Mutating a nanobody against a protein-tyrosine-phosphatase

The target is a protein-tyrosine-phosphatase from Pseudomonadota.

Target sequence: MNTKPIKLLFLCTGNSCRSIIAEAITNHYSNEHYLAFSAGSAPIGNVHPKAIETLARHGIQCNAGRSKSWNEFESQSIDLVITVCDQAASESCPIFPGQPKKLHWSIPDPTKIEGSEIEINAAFEAVFNQLKLRIEQELLS

Starting nanobody, numbered sequentially along the chain: QLQLVESGGGLVQAGGSMRLSCAASRNGNFIHMGWHRQAPGKQRELVAKILFGFEIFADSVKGRFTISRDNTKNTVYLQMNSLKVEDTAVYYCAAFDRDEEQRYWGQGTQVTVSS

Predicted complex (target, then binder):
Amino acid sequence: MNTKPIKLLFLCTGNSCRSIIAEAITNHYSNEHYLAFSAGSAPIGNVHPKAIETLARHGIQCNAGRSKSWNEFESQSIDLVITVCDQAASESCPIFPGQPKKLHWSIPDPTKIEGSEIEINAAFEAVFNQLKLRIEQELLS
Amino acid sequence: QLQLVESGGGLVQAGGSMRLSCAASRNGNFIHMGWHRQAPGKQRELVAKILFGFEIFADSVKGRFTISRDNTKNTVYLQMNSLKVEDTAVYYCAAFDRDEEQRYWGQGTQVTVSS
Repeated sequence: MNTKPIKLLFLCTGNSCRSIIAEAITNHYSNEHYLAFSAGSAPIGNVHPKAIETLARHGIQCNAGRSKSWNEFESQSIDLVITVCDQAASESCPIFPGQPKKLHWSIPDPTKIEGSEIEINAAFEAVFNQLKLRIEQELLS
Repeated sequence: QLQLVESGGGLVQAGGSMRLSCAASRNGNFIHMGWHRQAPGKQRELVAKILFGFEIFADSVKGRFTISRDNTKNTVYLQMNSLKVEDTAVYYCAAFDRDEEQRYWGQGTQVTVSS
């Protein structure tokens, strides 16, 4: 039955940037086919301000509110788990009900860029574009 | 190198049925396969696809179309029932090959629904 959205969980270690951006992009363009969440193995607590700003430049609202532990999703029925950083892919994630399908996208960490405000903003923009391309190619199209 | 080959299009009266097939020219790790369509003067739109076994349909075809996939033959099928004039379009097969990280398109097959 395709009346229920496919539930996606994006994982990254800190759940403050890459997985937050992926969640927001997916929910914005999903046309009711997907419901995306995000979490991390070592959540930082807050969404990175540059992630919110980058999404806003593209007209996308960030509804995540906070970074979340993947343990909060242990009882949820997740259909697809997508790791968006290499560190999260190597970590032992909890067992989710229903044996979700797994996918991995290797996305650079924009928070590791040292430089001017312009260079940091460009790094976040590049990550946004890479995530949007992956979502369009592998989920939406 | 990969080719998607559609078959099964043609002319049908409104209320009728038609089945499209699309075969990939080689094996691959296709995480999704499906169908898009493009009517004259309109943008190409999703009709239906299978992603990891999950079926996704455009709202305009829900309840009328079904989709299935035979992974042993690398083939996806679109069964179109209760066809409407608005379903007239060129129907394109699409697949995403995970190993190549690339989306592929067929050349399209015309479906014409007459009143």

Every structure and effect described here comes from a computed prediction of the interface, not from measurement.

In which direction does mutating the binder's lysine 49 to asparagine push binding? Downward, in the prediction. Lys49, in CDR2, hydrogen-bonds to the backbone of Leu139, Leu140 and Ser141 at the end of the target chain. Asparagine may be too short to do this, though the variant gives no reliable structure to check. The starting design remains the reference, the best so far, on which each round builds.

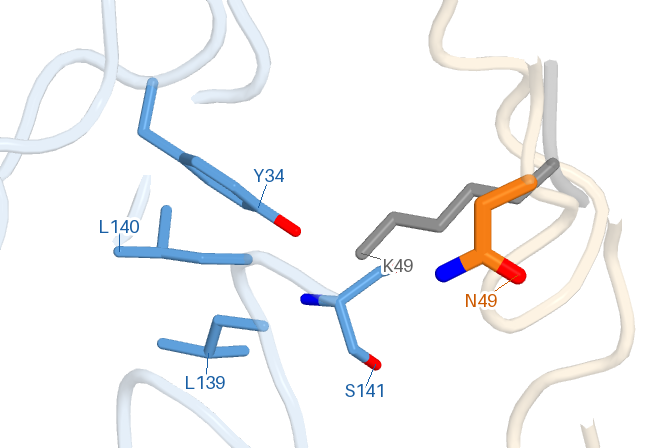
Lysine 49 to asparagine, with the old side chain gray, the new one orange, and target Tyr34, Leu139, Leu140 and Ser141 blue. Only one of the repeated predictions is pictured each time, with dashes for its possible hydrogen bonds; the text counts only contacts that most of the models share.

Does phenylalanine 54 to asparagine weaken or strengthen the association? It is predicted to weaken it. This CDR2 ring rests against target Ile6 and Asp79. The mutant cannot be placed with confidence, but a small polar amide would plausibly cover that surface poorly.

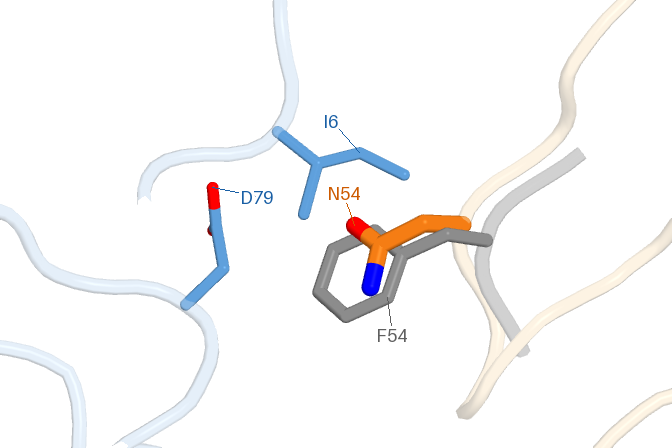
Phenylalanine 54 to asparagine, with target Ile6 and Asp79.

Is isoleucine 31 to arginine, in CDR1, likely to strengthen binding? No, it is expected to weaken it. Ile31 lies against target Glu138, so a positive charge might look attractive, yet no dependable complex emerges. Perhaps the site needs compact nonpolar packing more than an opposite charge.

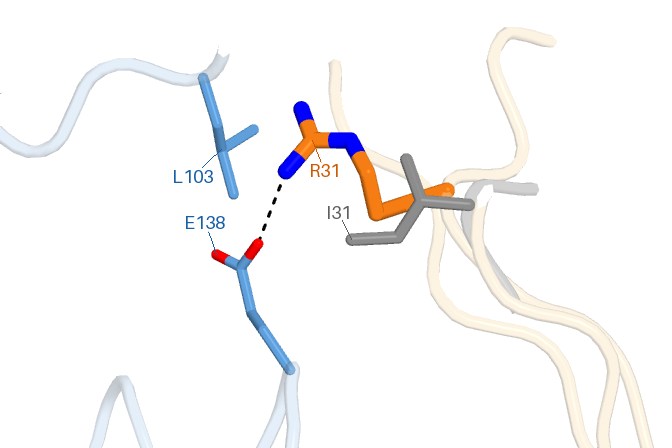
Isoleucine 31 to arginine, with target Leu103 and Glu138.

Would you call phenylalanine 57 to tyrosine a gain, a loss or neutral? Neutral, as modelled. Either ring at this CDR2 position only grazes target His33, leaving a hydroxyl little to do. The binder's Ile56 loses touch with target Tyr34, and the mutation is not kept.

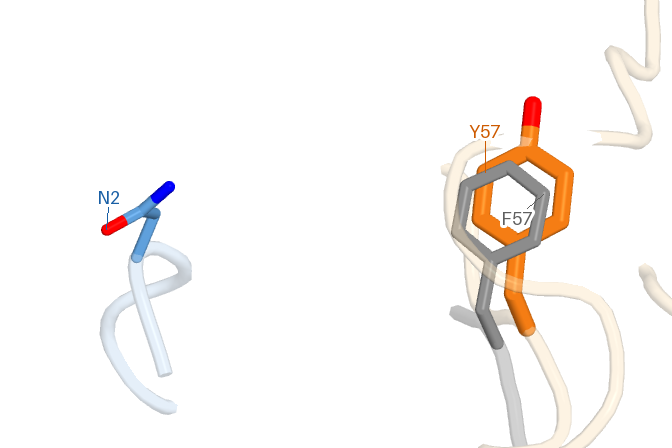
Phenylalanine 57 to tyrosine, with target Asn2.

Is binding gained or reduced with leucine 51 to tyrosine? Predicted binding is reduced. Leu51, in CDR2, sits against target Tyr34. A larger ring with a polar tip may not fit there, although the variant's placement is too uncertain to show it.

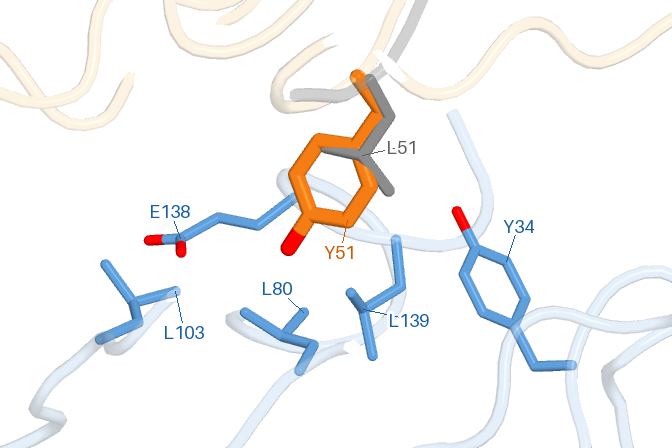
Leucine 51 to tyrosine, with target Tyr34, Leu80, Leu103, Glu138 and Leu139.

Is glycine 53 to aspartate bad news for binding? No, good news: computed binding rises. Gly53, in CDR2, has no steady contact, whereas aspartate forms a salt bridge with target Lys101. That pairing probably explains the gain, which comes even as the binder's Arg98 loses its hydrogen bond to the backbone of target His104. Arg98 also leaves the like charge of target Arg134. This variant becomes the reference.

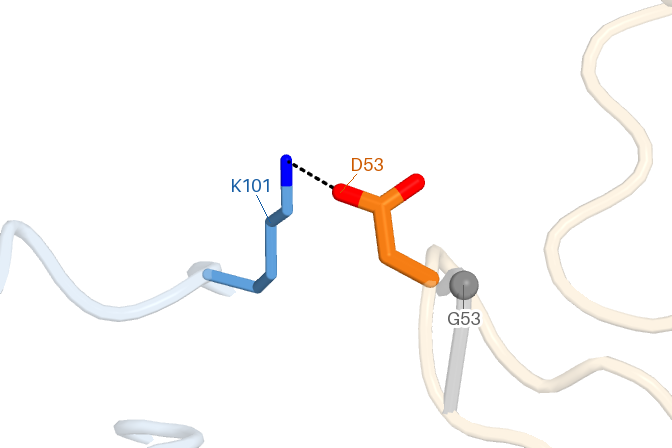
Glycine 53 to aspartate, with target Lys101.

Which way does isoleucine 56 to leucine move binding? Nowhere; the prediction stays about level. Both side chains at this CDR2 position meet target Ile6 and His33. Leucine also reaches target Tyr34, while the binder's Ile31 slips off target Glu138. The two isomers seem to serve equally well, and Ile56 stays.

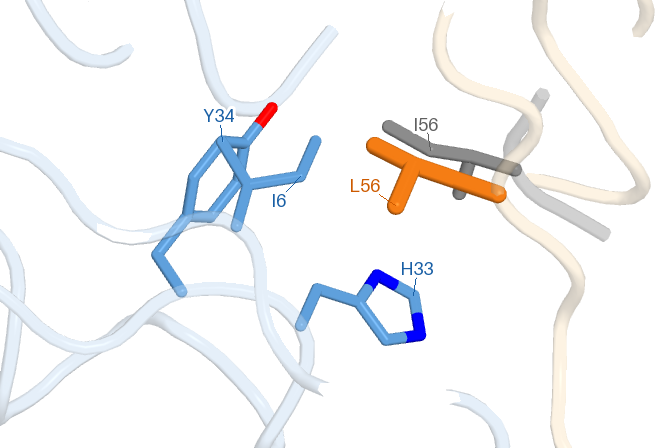
Isoleucine 56 to leucine, with target Ile6, His33 and Tyr34.

Does asparagine 29 to aspartate loosen or tighten the association? It is predicted to do neither. This CDR1 position makes no lasting target contact in either form. Elsewhere, the binder's Ile31 and Arg98 lose their packing against target Glu138 and Leu103 respectively, at no evident cost. The reference is unchanged.

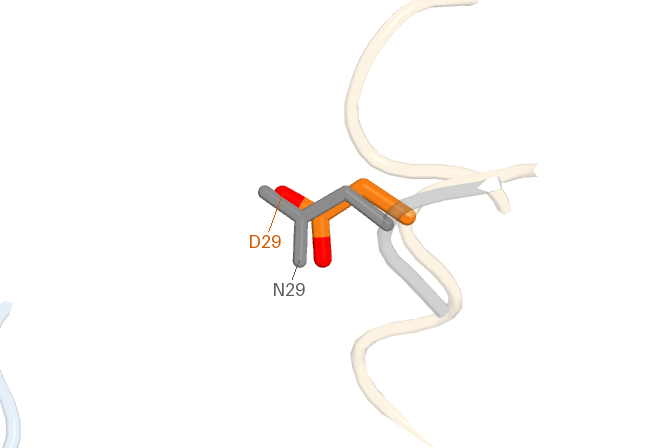
Asparagine 29 to aspartate, with no target residue near enough to draw.

Should we expect glutamate 101 to aspartate to strengthen binding? Yes, the prediction improves. Both acids at this CDR3 position form a salt bridge with target Arg134, and aspartate does better despite lying near the like charge of target Glu138. The binder's Phe54 now touches target Lys101, and its Arg98 regains the hydrogen bond to target His104, again close to Arg134. The shorter side chain may let the binder settle more snugly. Asp101 is carried forward.

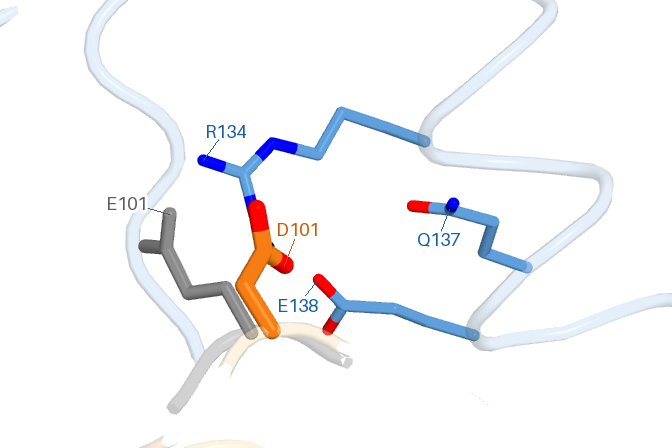
Glutamate 101 to aspartate, with target Arg134, Gln137 and Glu138.

Is isoleucine 56 to threonine a gain, a loss or neutral? A predicted loss. In the current reference, Ile56 spans target Ile6, His33 and Tyr34, and threonine keeps only His33. Since leucine was tolerated in an earlier round, the position appears to need a sizeable hydrophobic side chain.

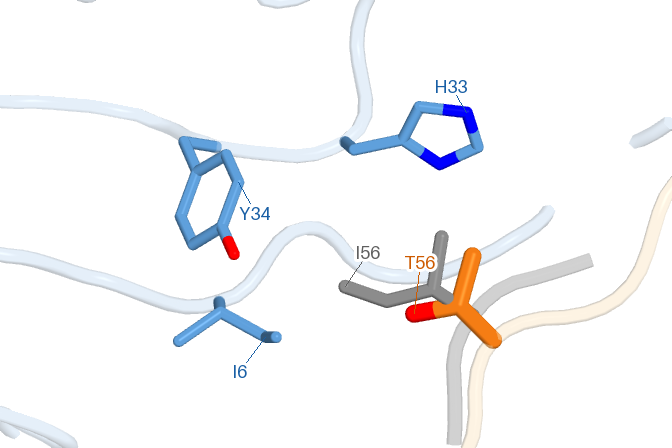
Isoleucine 56 to threonine, with target Ile6, His33 and Tyr34.

Does binding rise or fall with phenylalanine 96 to tyrosine? Neither; it is computed to be about the same. Both rings at this CDR3 position lie against Gln137 and Glu138 on a target helix. The hydroxyl adds no apparent contact, and Phe96 stays.

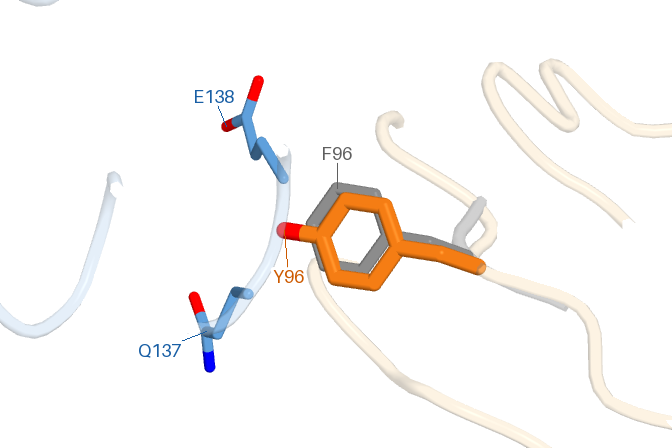
Phenylalanine 96 to tyrosine, with target Gln137 and Glu138.

Does lysine 49 to glutamate spell trouble? Yes, predicted binding suffers badly. Glutamate makes a hydrogen bond to target Ser141 but loses lysine's bonds to the backbone of Leu139 and Ser141. Lysine can donate hydrogen bonds to backbone oxygens, which a carboxylate would repel. Together with the asparagine result, this suggests a need for a long, positive donor.

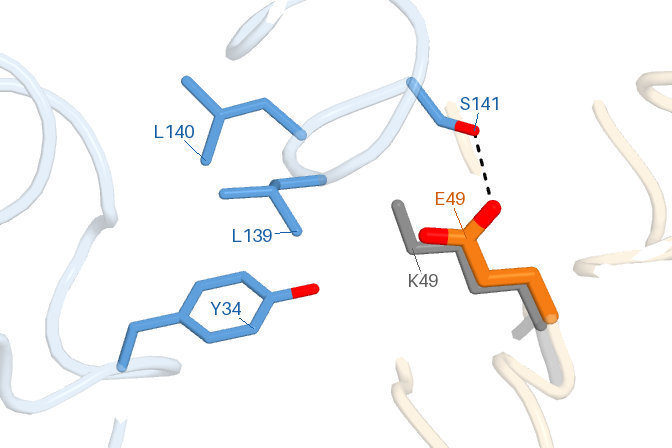
Lysine 49 to glutamate, with target Tyr34, Leu139, Leu140 and Ser141.

In which direction does isoleucine 31 to leucine push binding? Upward, as modelled. Leucine keeps the contact with target Glu138 and adds target Leu103. Branching farther from the backbone may extend its nonpolar reach, without the length and charge of the arginine tried earlier. Meanwhile the binder's Arg98 gives up its contacts with target His104 and Glu138 and its closeness to Arg134. Leu31 joins the reference.

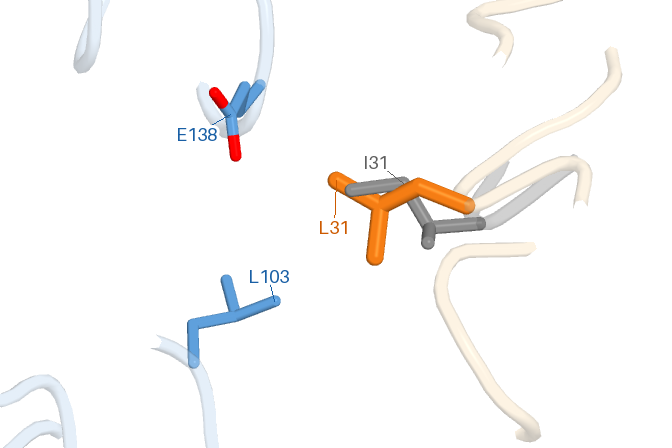
Isoleucine 31 to leucine, with target Leu103 and Glu138.

Does changing the binder's arginine 103 to leucine weaken or strengthen the association? It strengthens it greatly in the prediction. This CDR3 arginine both touches and hydrogen-bonds to target Ser141. Leucine keeps only the packing, and the binder's framework residue His36 now meets Ser141 too. Removing a bulky charged group may let the end of the target chain nestle closer, though the contacts hardly explain so large an effect. The mutation is kept.

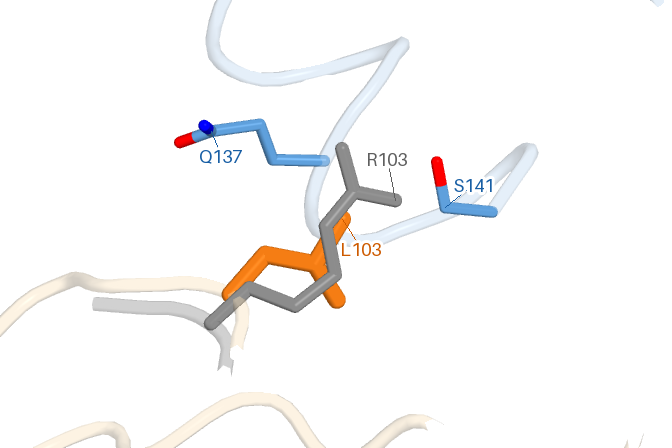
Arginine 103 to leucine, with target Gln137 and Ser141.

Is phenylalanine 57 to tyrosine likely to strengthen binding on this newer reference? No, it is again predicted to be neutral. Both rings still only brush target His33. The binder's Asp59 comes near the like charge of target Glu32 without a clear penalty, and the reference stands.

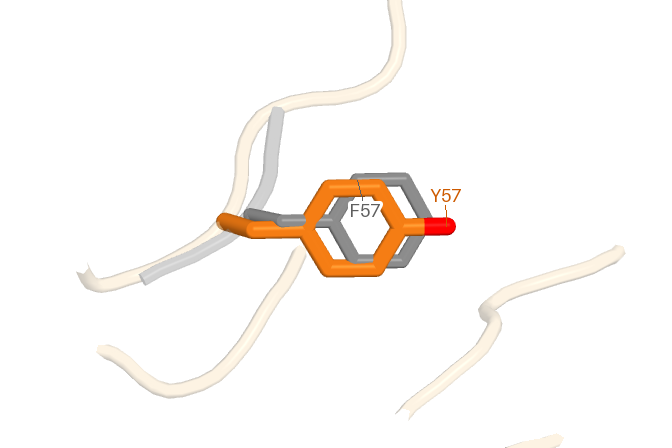
Phenylalanine 57 to tyrosine, with no target residue close enough to show.

How would you class phenylalanine 96 to serine: gain, loss or neutral? A large computed loss. Serine scarcely reaches target Gln137 and Glu138, which the ring covered. Tyrosine was tolerated here, so a broad side chain is probably what matters. Even polar residues like these offer carbon-rich stems for a ring to lean on.

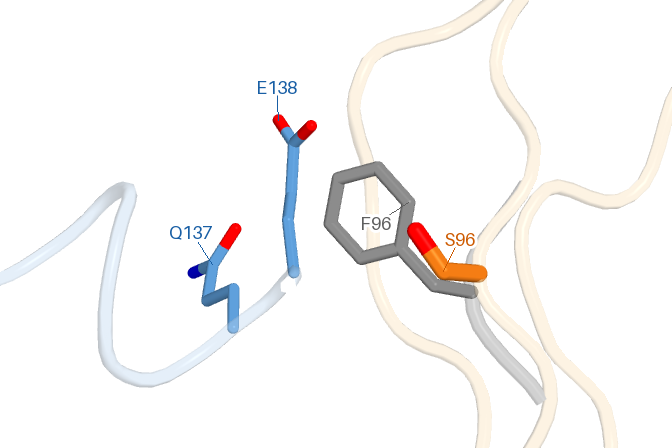
Phenylalanine 96 to serine, with target Gln137 and Glu138.

Is binding gained or reduced with arginine 98 to leucine? Neither, according to the prediction. By now this CDR3 arginine only skims target Lys102 and Leu103, and leucine is similarly marginal beside target Leu103 and Glu138. The binder's Leu51 picks up target Leu139 with no clear benefit, so Arg98 remains.

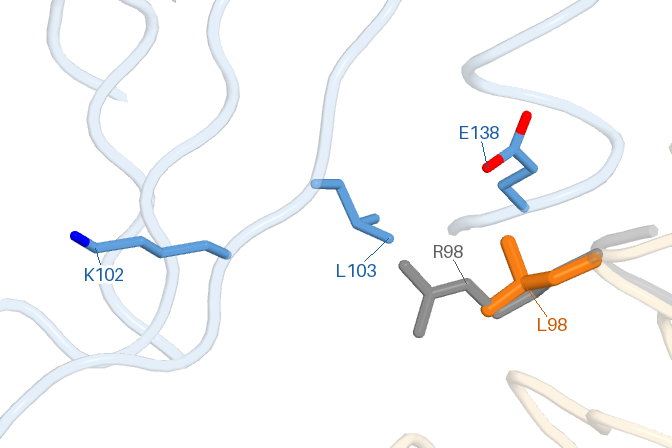
Arginine 98 to leucine, with target Lys102, Leu103 and Glu138.

Is phenylalanine 57 to methionine bad news? No, it is neutral news for modelled binding. Methionine, like the rings, makes only glancing contact with target His33, and the binder's Leu51 again gains target Leu139. Position 57 seems too peripheral for these swaps to matter, and the reference holds.

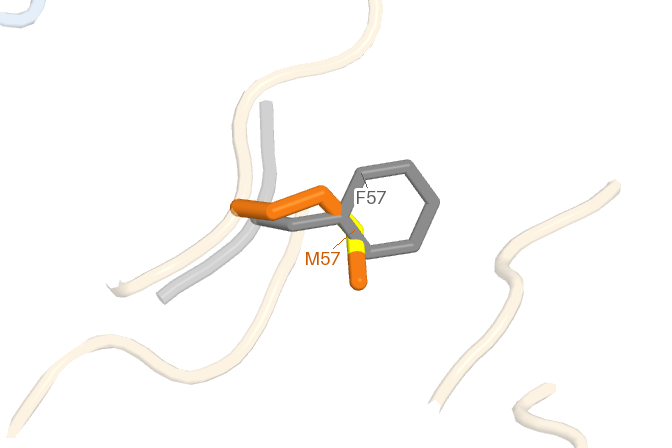
Phenylalanine 57 to methionine, with no target residue within drawing range.

The best design overall combines isoleucine 31 to leucine, glycine 53 to aspartate, glutamate 101 to aspartate and arginine 103 to leucine. It is predicted to bind far better than the start, with a confidently modelled interface.

Its sequence: QLQLVESGGGLVQAGGSMRLSCAASRNGNFLHMGWHRQAPGKQRELVAKILFDFEIFADSVKGRFTISRDNTKNTVYLQMNSLKVEDTAVYYCAAFDRDEDQLYWGQGTQVTVSS

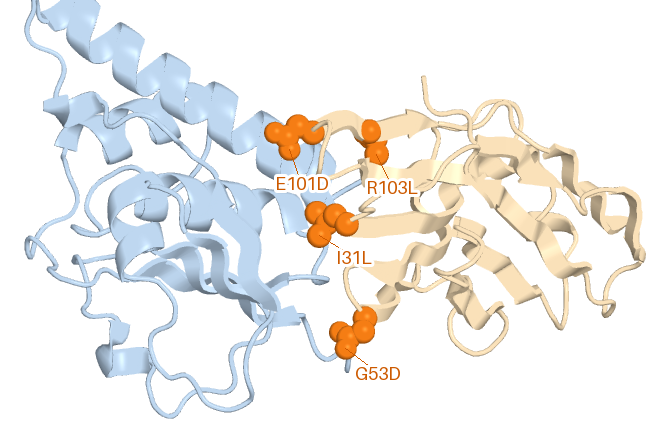
The whole final complex, with the target pale blue, the binder pale orange and the side chains that differ from the start as orange spheres.

What, then, does this target want from a binder? The predictions favor a hydrophobic CDR2 face, with Leu51, Phe52, Phe54 and isoleucine or leucine at 56 covering the target surface around Ile6, His33, Tyr34, Leu80 and Lys101. Against the target helix bearing Gln137 and Glu138, they favor an aromatic ring at binder position 96 and leucine at 31, alongside the unvaried His32, which hydrogen-bonds to the helix backbone. Near target Ser141, they favor the binder's Lys49 as a hydrogen-bond donor and leucine over arginine at 103.

They also favor aspartate at binder position 101, facing target Arg134, and at 53, although its salt bridge to target Lys101 is not among the final design's steady contacts. The swaps tried at binder positions 29, 57 and 98 make little difference. What the predictions advise against is asparagine or threonine in place of the hydrophobic residues at 54 and 56 respectively, arginine at 31, tyrosine at 51, asparagine at 49 and, above all, glutamate at 49 or serine at 96.